# Side-chain requirements of an antibody Fv against ribonuclease 3

A helical surface that mixes charged and nonpolar side chains poses a double problem: a binder must cover the nonpolar groups while compensating any charges it removes from water. The site considered here, on the RNase III domain of ribonuclease 3 from Carboxydothermus hydrogenoformans, is such a surface, with leucines and aromatic rings set among acidic and basic residues.

Target sequence: LISLEKILGFNFNNPSILLSAITHPSYAFEHPEEGIEHNERLEFLGDAVLELFISDYLFRTFPQKSEGDLTKLRSRLVCAESLYELAFKINLDKFLRLGKGEFKAGGNQRMSNLANAVEAVIGAVYFDCG

Starting Fv: VH: QVQLQESGPGLVKPSETLSLTCTVSGFSLDDYYLHWVRQAPGKGLEWLGVILGGIILSYNTPFTSRLTISVDTSKNQFSLKLSSVTAADTAVYYCARSEFLSMDHWGQGTLVTVSS VL: EIVLTQSPDFQSVTPKEKVTITCRASQSVGLRLHWYQQKPDQSPKLLIKHADELESGIPSRFSGSGSGTDFTLTINSLEAEDAATYYCQQSNGFISTFGQGTKLEIK

Backbone model:
Amino acid sequence: LISLEKILGFNFNNPSILLSAITHPSYAFEHPEEGIEHNERLEFLGDAVLELFISDYLFRTFPQKSEGDLTKLRSRLVCAESLYELAFKINLDKFLRLGKGEFKAGGNQRMSNLANAVEAVIGAVYFDCG
Amino acid sequence: QVQLQESGPGLVKPSETLSLTCTVSGFSLDDYYLHWVRQAPGKGLEWLGVILGGIILSYNTPFTSRLTISVDTSKNQFSLKLSSVTAADTAVYYCARSEFLSMDHWGQGTLVTVSS
Amino acid sequence: EIVLTQSPDFQSVTPKEKVTITCRASQSVGLRLHWYQQKPDQSPKLLIKHADELESGIPSRFSGSGSGTDFTLTINSLEAEDAATYYCQQSNGFISTFGQGTKLEIK
């Protein structure tokens, strides 16, 4: 966790939120005694946070672009493919906690798992900043 | 018809800034990843960086302090600036586009020589 | 940094024969491995994207395979026009690197 905080450039007030963000449902299912929530609710929050921040950034940065152009650019920036590549840039594939079956099936390299985890981390950062 | 074309000075003095422009047609700059790649004479390809919609996604690590990639959508252009050049920066410079990071269209390349 | 090592560096080949070029990545890149052909004084040309997807307009004698760290470009029946240098490229995490290249010459 400390290594991931360093990569993100952000220190969590409640580190268990970051732990939840990197916990895939398969891991949480296999380890109910840990009491750690999986990342799906943080993903839900992070999806909205990401859309807002990118929309705000694009609106301010490109006042000459039409709404249609801004919408297309936002879509390219927040699509699963872009988030998947971002996951590798921040080494999230190395921190993602997966159940044994999911890991054996290559889950630490799967686009959906990694894109979802990126959104969950964004949600975690947003929530912790509260 | 998708086209990319590099332009700029072919000769740059050491310690100065190399500045190149890629002019595109047949596609919207905002829809594609835009890349710069170079190739020193007799050597292999060296990727420099990628940008999407005016947002820099990555520079190749050795170049992070010297490289700037920018976009001017109104002119259908994106540009490369490489500061503090040396003879080691002599190369053919290519611009390219990609939808998902495989570069499907390339410019013809332009040779830039760094010499006194 | 992900280093791509191609093999062989150079190969002299007879027309009509099958040619195999390999690319080994220093760590897994999944399927994010692409192949390019470059003829003298020309720009690189995309042949294969995402390990095994043939780019539109590329002859079917070219094929790609592999995943993770080990990748292969195959030219099934070499033609004289295939004399060129071939590069693999990985694109993991928005950072691309190229292999050192494999030069094919025709006997």

All structures and binding effects described here are computed, and none is measured. Binder residues carry the prefix H: or L: for the heavy or light chain, target residues carry none, and numbering is sequential along each chain. Each design is compared with its parent, the best design up to that point.

## L:S91Y/L:N92R

Predicted binding of the target improves after L:S91Y/L:N92R in CDR-L3. L:S91 only grazes E85, whereas the larger tyrosine packs against it. L:R92 keeps the asparagine's contact with F88 and adds a salt bridge to D93, while L:F94 gains a backbone hydrogen bond to E85. Either mutation or both may be responsible, and both are carried forward.

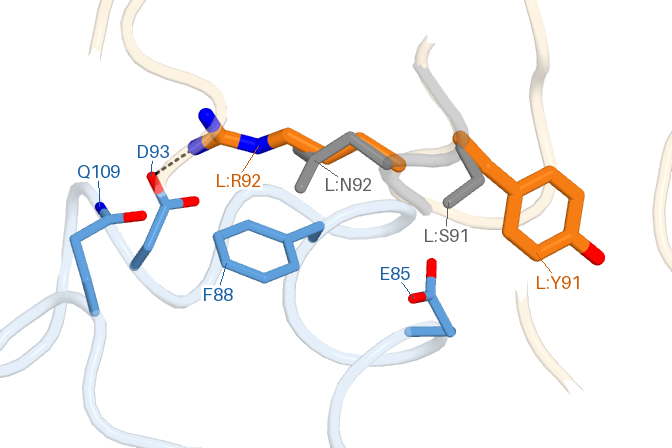
L:S91Y/L:N92R near E85, F88, D93 and Q109, with old side chains in gray, new ones in orange and target residues in blue. Here and below, any dashes link polar atoms that lie close in one sampled model; the text goes by what most predictions agree on, which may be fewer bonds.

## H:S58R

What H:S58R does to predicted binding, relative to the parent, is reduce it sharply. This CDR-H2 serine hydrogen bonds to K89, and with arginine the Fv cannot be placed reliably. A long, positive side chain is plausibly both crowded and repelled beside the lysine. The serine stays.

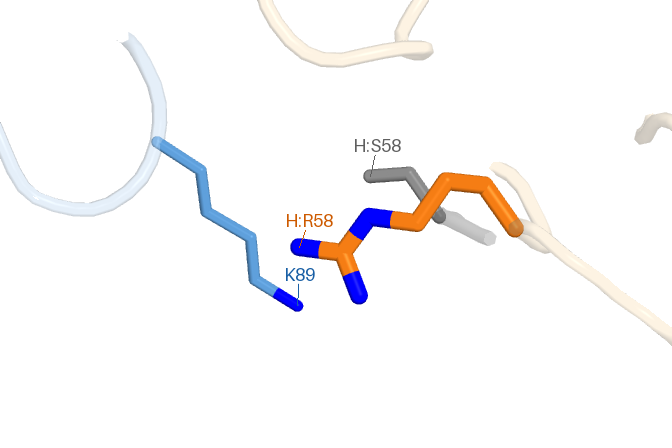
H:S58R beside target residue K89.

## H:Y33Q

For this binder, H:Y33Q in CDR-H1 is predicted to hinder binding. The tyrosine hydrogen bonds to S82, but glutamine finds no lasting partner, perhaps because it is shorter and more flexible. Backbone hydrogen bonds from H:E99 to R76 and L:F94 to E85 also disappear, although L:R32 gains a hydrogen bond to Y84. The parent is retained.

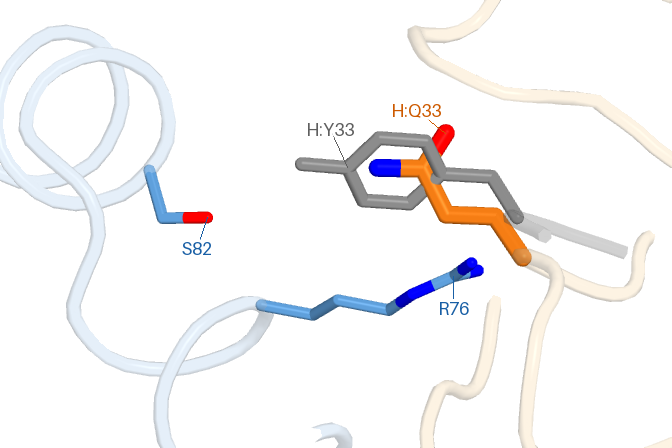
H:Y33Q with target residues R76 and S82.

## L:R92E

Computed binding deteriorates greatly after L:R92E. The parent's arginine lies against F88 and pairs with D93, whereas the glutamate design has no dependable bound arrangement. Reversing the charge near an aspartate probably turns attraction into repulsion, and the mutation is dropped.

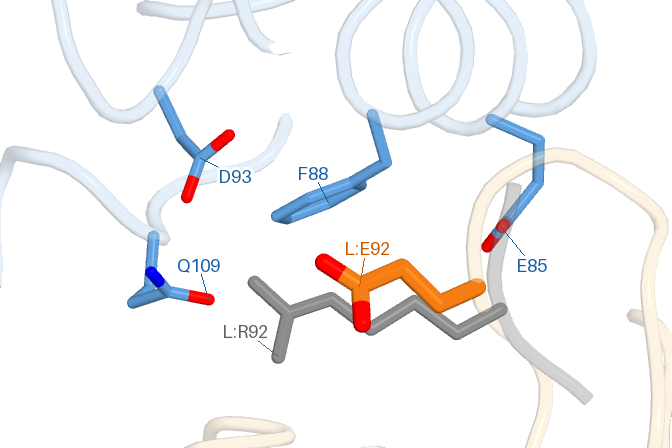
L:R92E among target residues E85, F88, D93 and Q109.

## H:G54T

The modelled effect of H:G54T in CDR-H2 is to reduce binding. Glycine scarcely meets Y57 and F62, while threonine hydrogen bonds to the first and packs against the second. Elsewhere, H:D31 trades its K72 salt bridge for one with K65, and L:F94 loses its backbone bond to E85. The local gains may come at the price of a shifted interface. Glycine is kept.

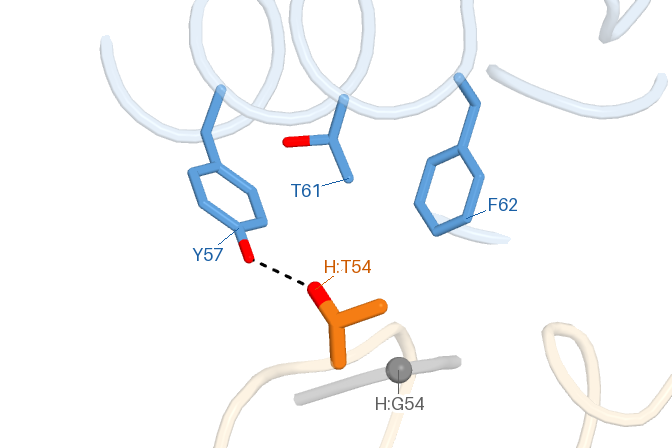
H:G54T with target residues Y57, T61 and F62.

## H:L57Q

H:L57Q is expected to hinder binding severely. This CDR-H2 leucine hydrogen bonds to K89 through its backbone, which glutamine could also do, yet the design yields no trustworthy complex. The contact does not explain the loss; leucine may instead support the loop's shape. The parent stands.

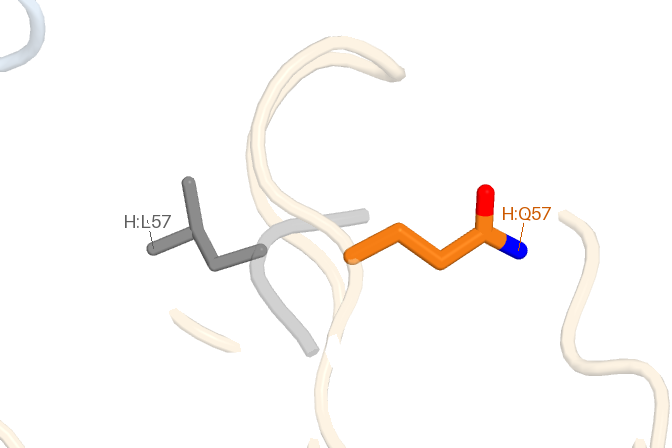
H:L57Q, with no target residue near enough to be drawn.

## H:L52D/L:F94H

Predicted binding falls steeply after H:L52D/L:F94H. In the parent, H:L52 of CDR-H2 rests against R76 and L77, and L:F94 of CDR-L3 covers S82, E85 and L86. The double mutant has no well-defined position on the target. Both replacements are more polar and probably costlier to bury, but their effects cannot be separated. Neither is kept.

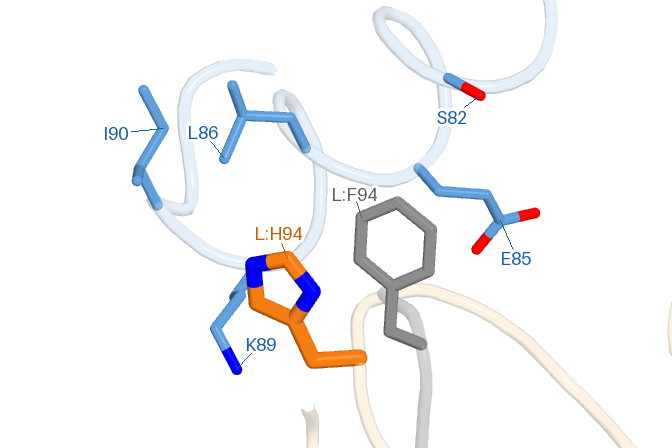
L:F94H, overlaid on the parent's pose, with target residues S82, E85, L86, K89 and I90.

## H:L52F

What H:L52F does to computed binding is essentially nothing. Phenylalanine keeps leucine's contacts with R76 and L77 and reaches L73, while the H:G53 backbone gains a hydrogen bond to Y57. However, H:D31 releases K72 and H:Y33 loses its bond to S82. Gains and losses appear to cancel, and leucine remains.

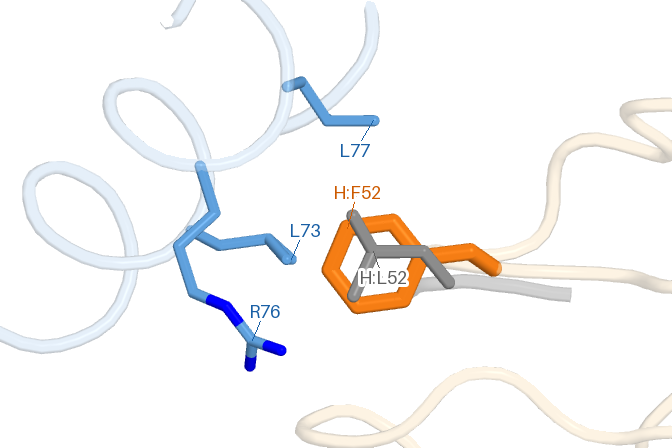
H:L52F against target residues L73, R76 and L77.

## H:F100K

For this binder, H:F100K in CDR-H3 is predicted to be binding-neutral. Phenylalanine packs against E81, whereas lysine hardly touches it and forms no salt bridge despite the opposite charge. A few contacts elsewhere lapse, including the bond from H:Y33 to S82. The ring seems dispensable, but the parent is unchanged.

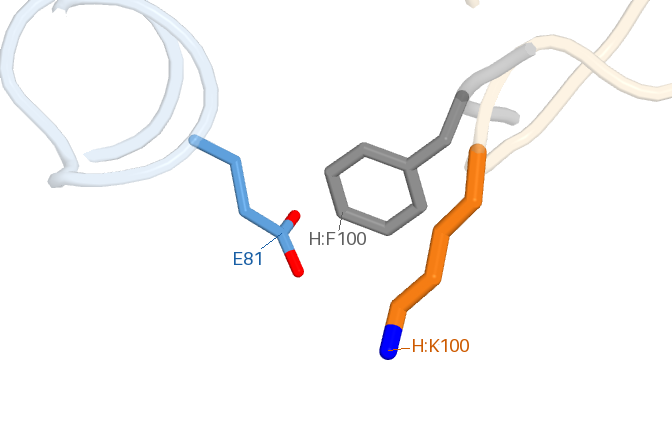
H:F100K beside target residue E81.

## L:R32L

Modelled binding deteriorates markedly after L:R32L in CDR-L1. Arginine lies along Y84 and forms a salt bridge with E85; with leucine, no credible binding mode emerges. Leucine lacks both the reach and the charge to pair with E85, which may account for the loss. Arginine is retained.

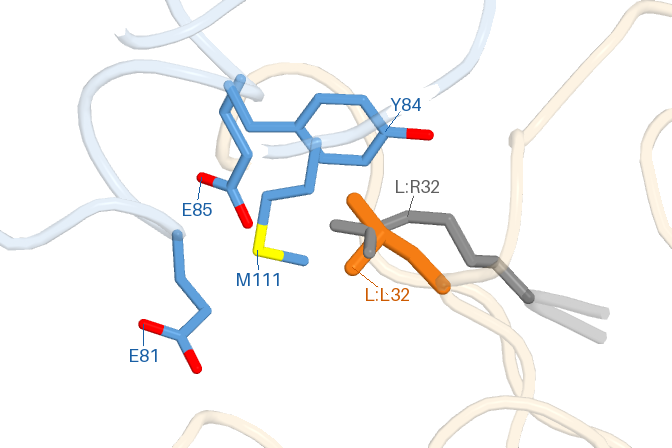
L:R32L with target residues E81, Y84, E85 and M111.

## L:F94R

Relative to the parent, L:F94R greatly reduces predicted binding. Phenylalanine sits against S82, E85 and L86, with a backbone bond to E85, whereas the arginine design's placement is uncertain. Although arginine could in principle pair with E85, this spot seems to prefer a nonpolar ring. The mutation is discarded.

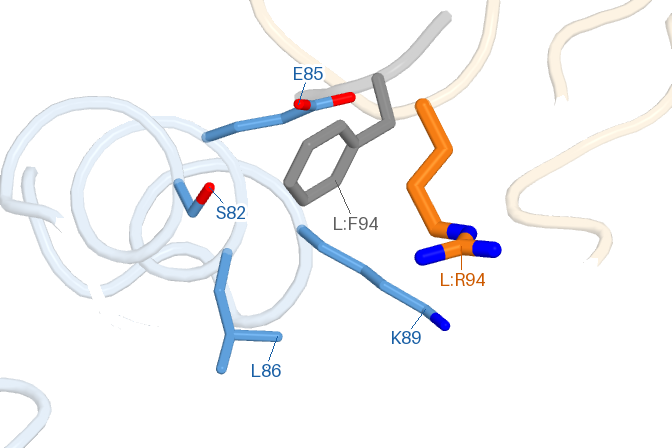
L:F94R among target residues S82, E85, L86 and K89.

## H:M103F

H:M103F in CDR-H3 is predicted to help binding. Neither methionine nor phenylalanine touches the target consistently, so contacts offer no explanation. A rigid ring might pack better within the Fv and steady the loop. This design becomes the parent.

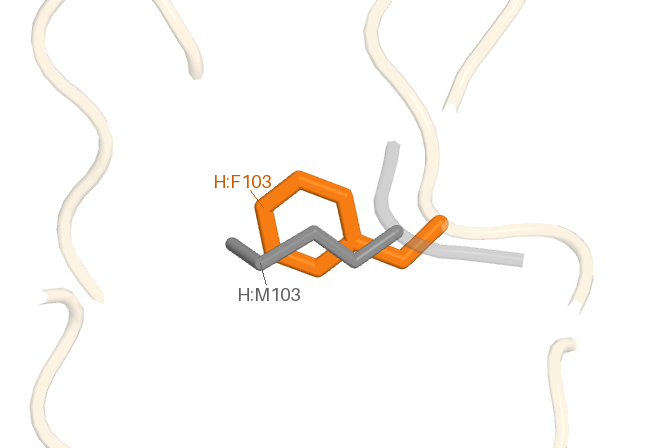
H:M103F, with no target residue within drawing distance.

## H:S102V

Computed binding improves after H:S102V, at the adjacent CDR-H3 position. Valine, like serine, makes no persistent target contact, but H:L52 now packs against L73. The benefit is presumably indirect, with the branched side chain perhaps restricting the loop. The mutation is carried forward.

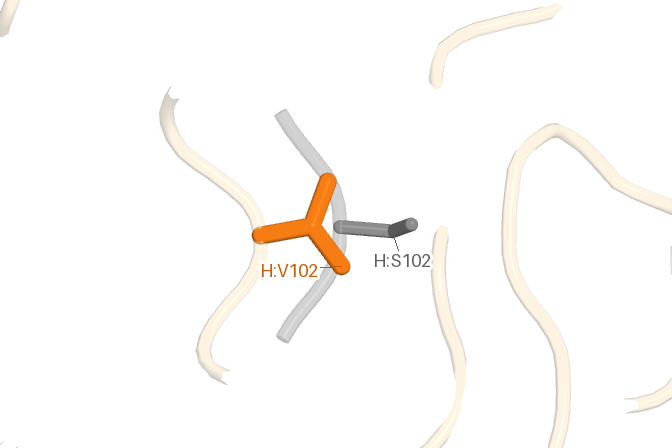
H:S102V, with no target residue close enough to appear.

## L:Y91F

The predicted effect of L:Y91F is to reduce binding. Tyrosine packs against E85, while phenylalanine only brushes it, and H:S58 loses its hydrogen bond to K89. The two residues differ only by a hydroxyl, which may help seat the ring against this polar surface. Tyrosine stays.

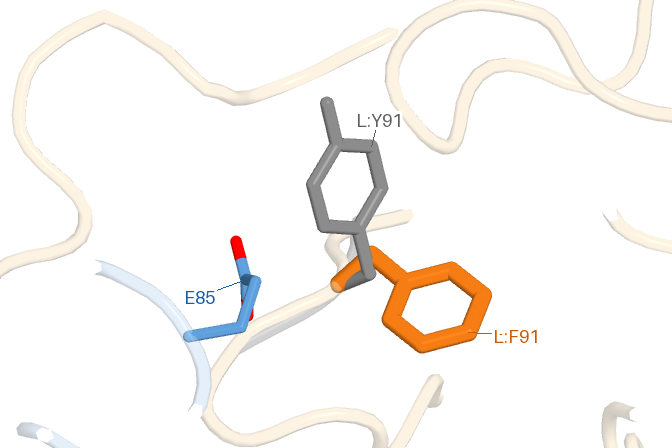
L:Y91F beside target residue E85.

## L:R32Y

For this binder, L:R32Y strongly hinders modelled binding. Tyrosine preserves the packing against Y84 but gives up the E85 salt bridge. H:S58 also releases K89 and H:F100 leaves E81, although L:R92 gains a hydrogen bond to Y84. Together with L:R32L, this suggests that packing cannot replace the positive charge. The parent is kept.

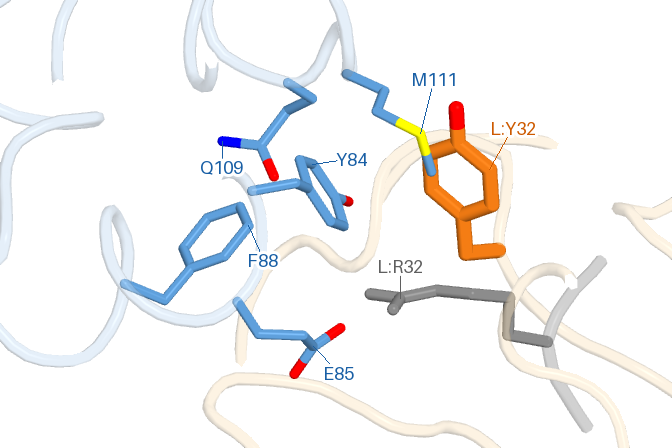
L:R32Y with target residues Y84, E85, F88, Q109 and M111.

## H:Y33A/L:R92K

Predicted binding deteriorates drastically after H:Y33A/L:R92K. In the parent, H:Y33 bonds to S82 and L:R92 rests on F88; the mutant gives no reliable complex. Losing the tyrosine is a plausible cause, given H:Y33Q, but lysine is not assessed alone and may contribute despite conserving the charge. Neither mutation is adopted.

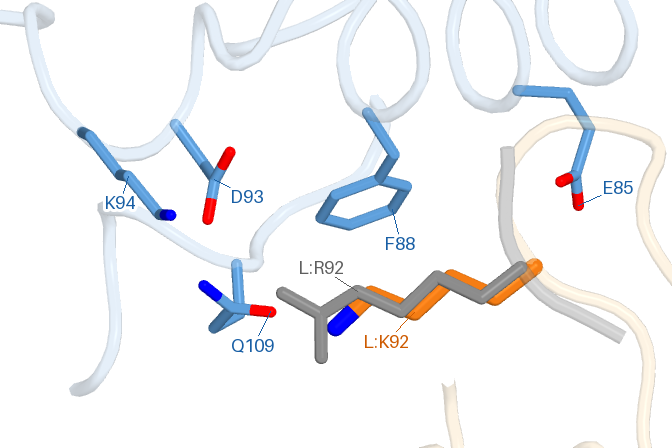
L:R92K among target residues E85, F88, D93, K94 and Q109.

## H:I55L/L:R92I

What H:I55L/L:R92I does to expected binding is reduce it greatly. Local packing survives, with H:L55 of CDR-H2 still against Y57 and L77 and L:I92 still against F88. Elsewhere, despite gains at E81 and F88, H:L52 leaves L73, and the hydrogen bonds from H:S58 to K89 and the H:E99 backbone to R76 are lost. Altered side-chain shapes may reseat the Fv, but neither mutation can be singled out. Both are set aside.

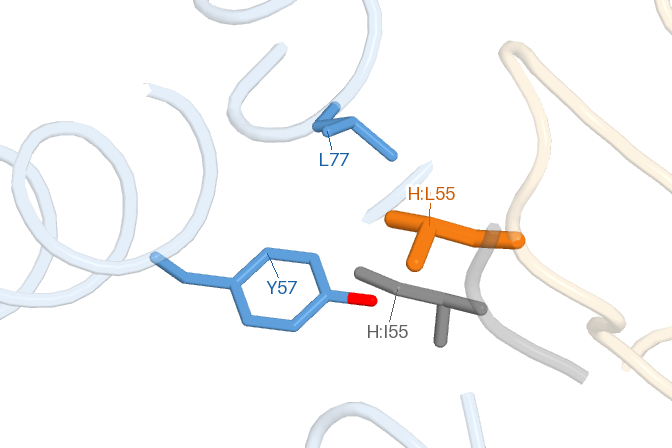
H:I55L against target residues Y57 and L77.

## The resulting design and the demands of the site

The best design overall is H:S102V/H:M103F/L:S91Y/L:N92R. It is predicted to bind far better than the starting Fv, and its interface is modelled with confidence.

Final Fv: VH: QVQLQESGPGLVKPSETLSLTCTVSGFSLDDYYLHWVRQAPGKGLEWLGVILGGIILSYNTPFTSRLTISVDTSKNQFSLKLSSVTAADTAVYYCARSEFLVFDHWGQGTLVTVSS VL: EIVLTQSPDFQSVTPKEKVTITCRASQSVGLRLHWYQQKPDQSPKLLIKHADELESGIPSRFSGSGSGTDFTLTINSLEAEDAATYYCQQYRGFISTFGQGTKLEIK

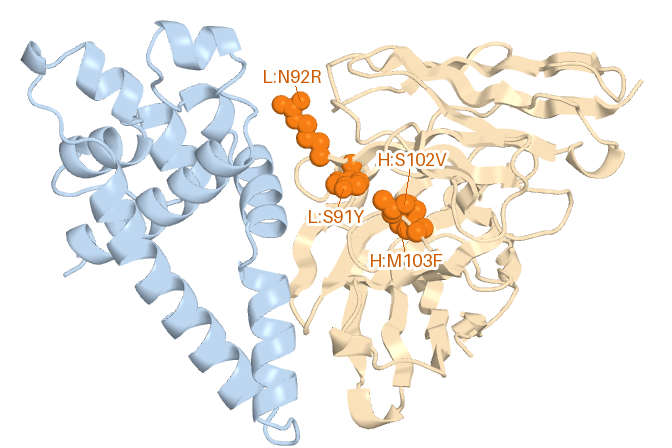
The whole final complex, with the target in pale blue, the binder in pale orange and side chains that differ from the start as orange spheres.

The predictions favor a binder that surrounds E85 with both charge and packing. L:R32 supplies the salt bridge, L:Y91, L:F94, H:F100 and H:L101 supply the packing, and the backbones of L:G93 and L:F94 add hydrogen bonds. Tyrosine is preferred to phenylalanine at L:91, and a nonpolar ring is favored at L:94. Arginine is favored at L:92, against F88, although its D93 salt bridge does not persist in the final model.

On the heavy chain, the predictions favor tyrosine at H:33 to reach S82, a small polar residue at H:58 to meet K89, glycine at H:54 and leucine at H:57. Nonpolar residues at H:52 and H:55 cover L73, Y57 and L77, while H:D30 pairs with K65 and the backbones of H:D31 and H:E99 hold R76. There is some latitude for phenylalanine at H:52 and lysine at H:100. H:V102 and H:F103 improve predicted binding without steady target contact.

The changes to avoid are those that place like charges beside K89 or D93, remove the charge at L:32, or put polar side chains at H:57 or L:94. A new local contact is not sufficient in itself, and the predictions favor it only when the rest of the interface stays in place.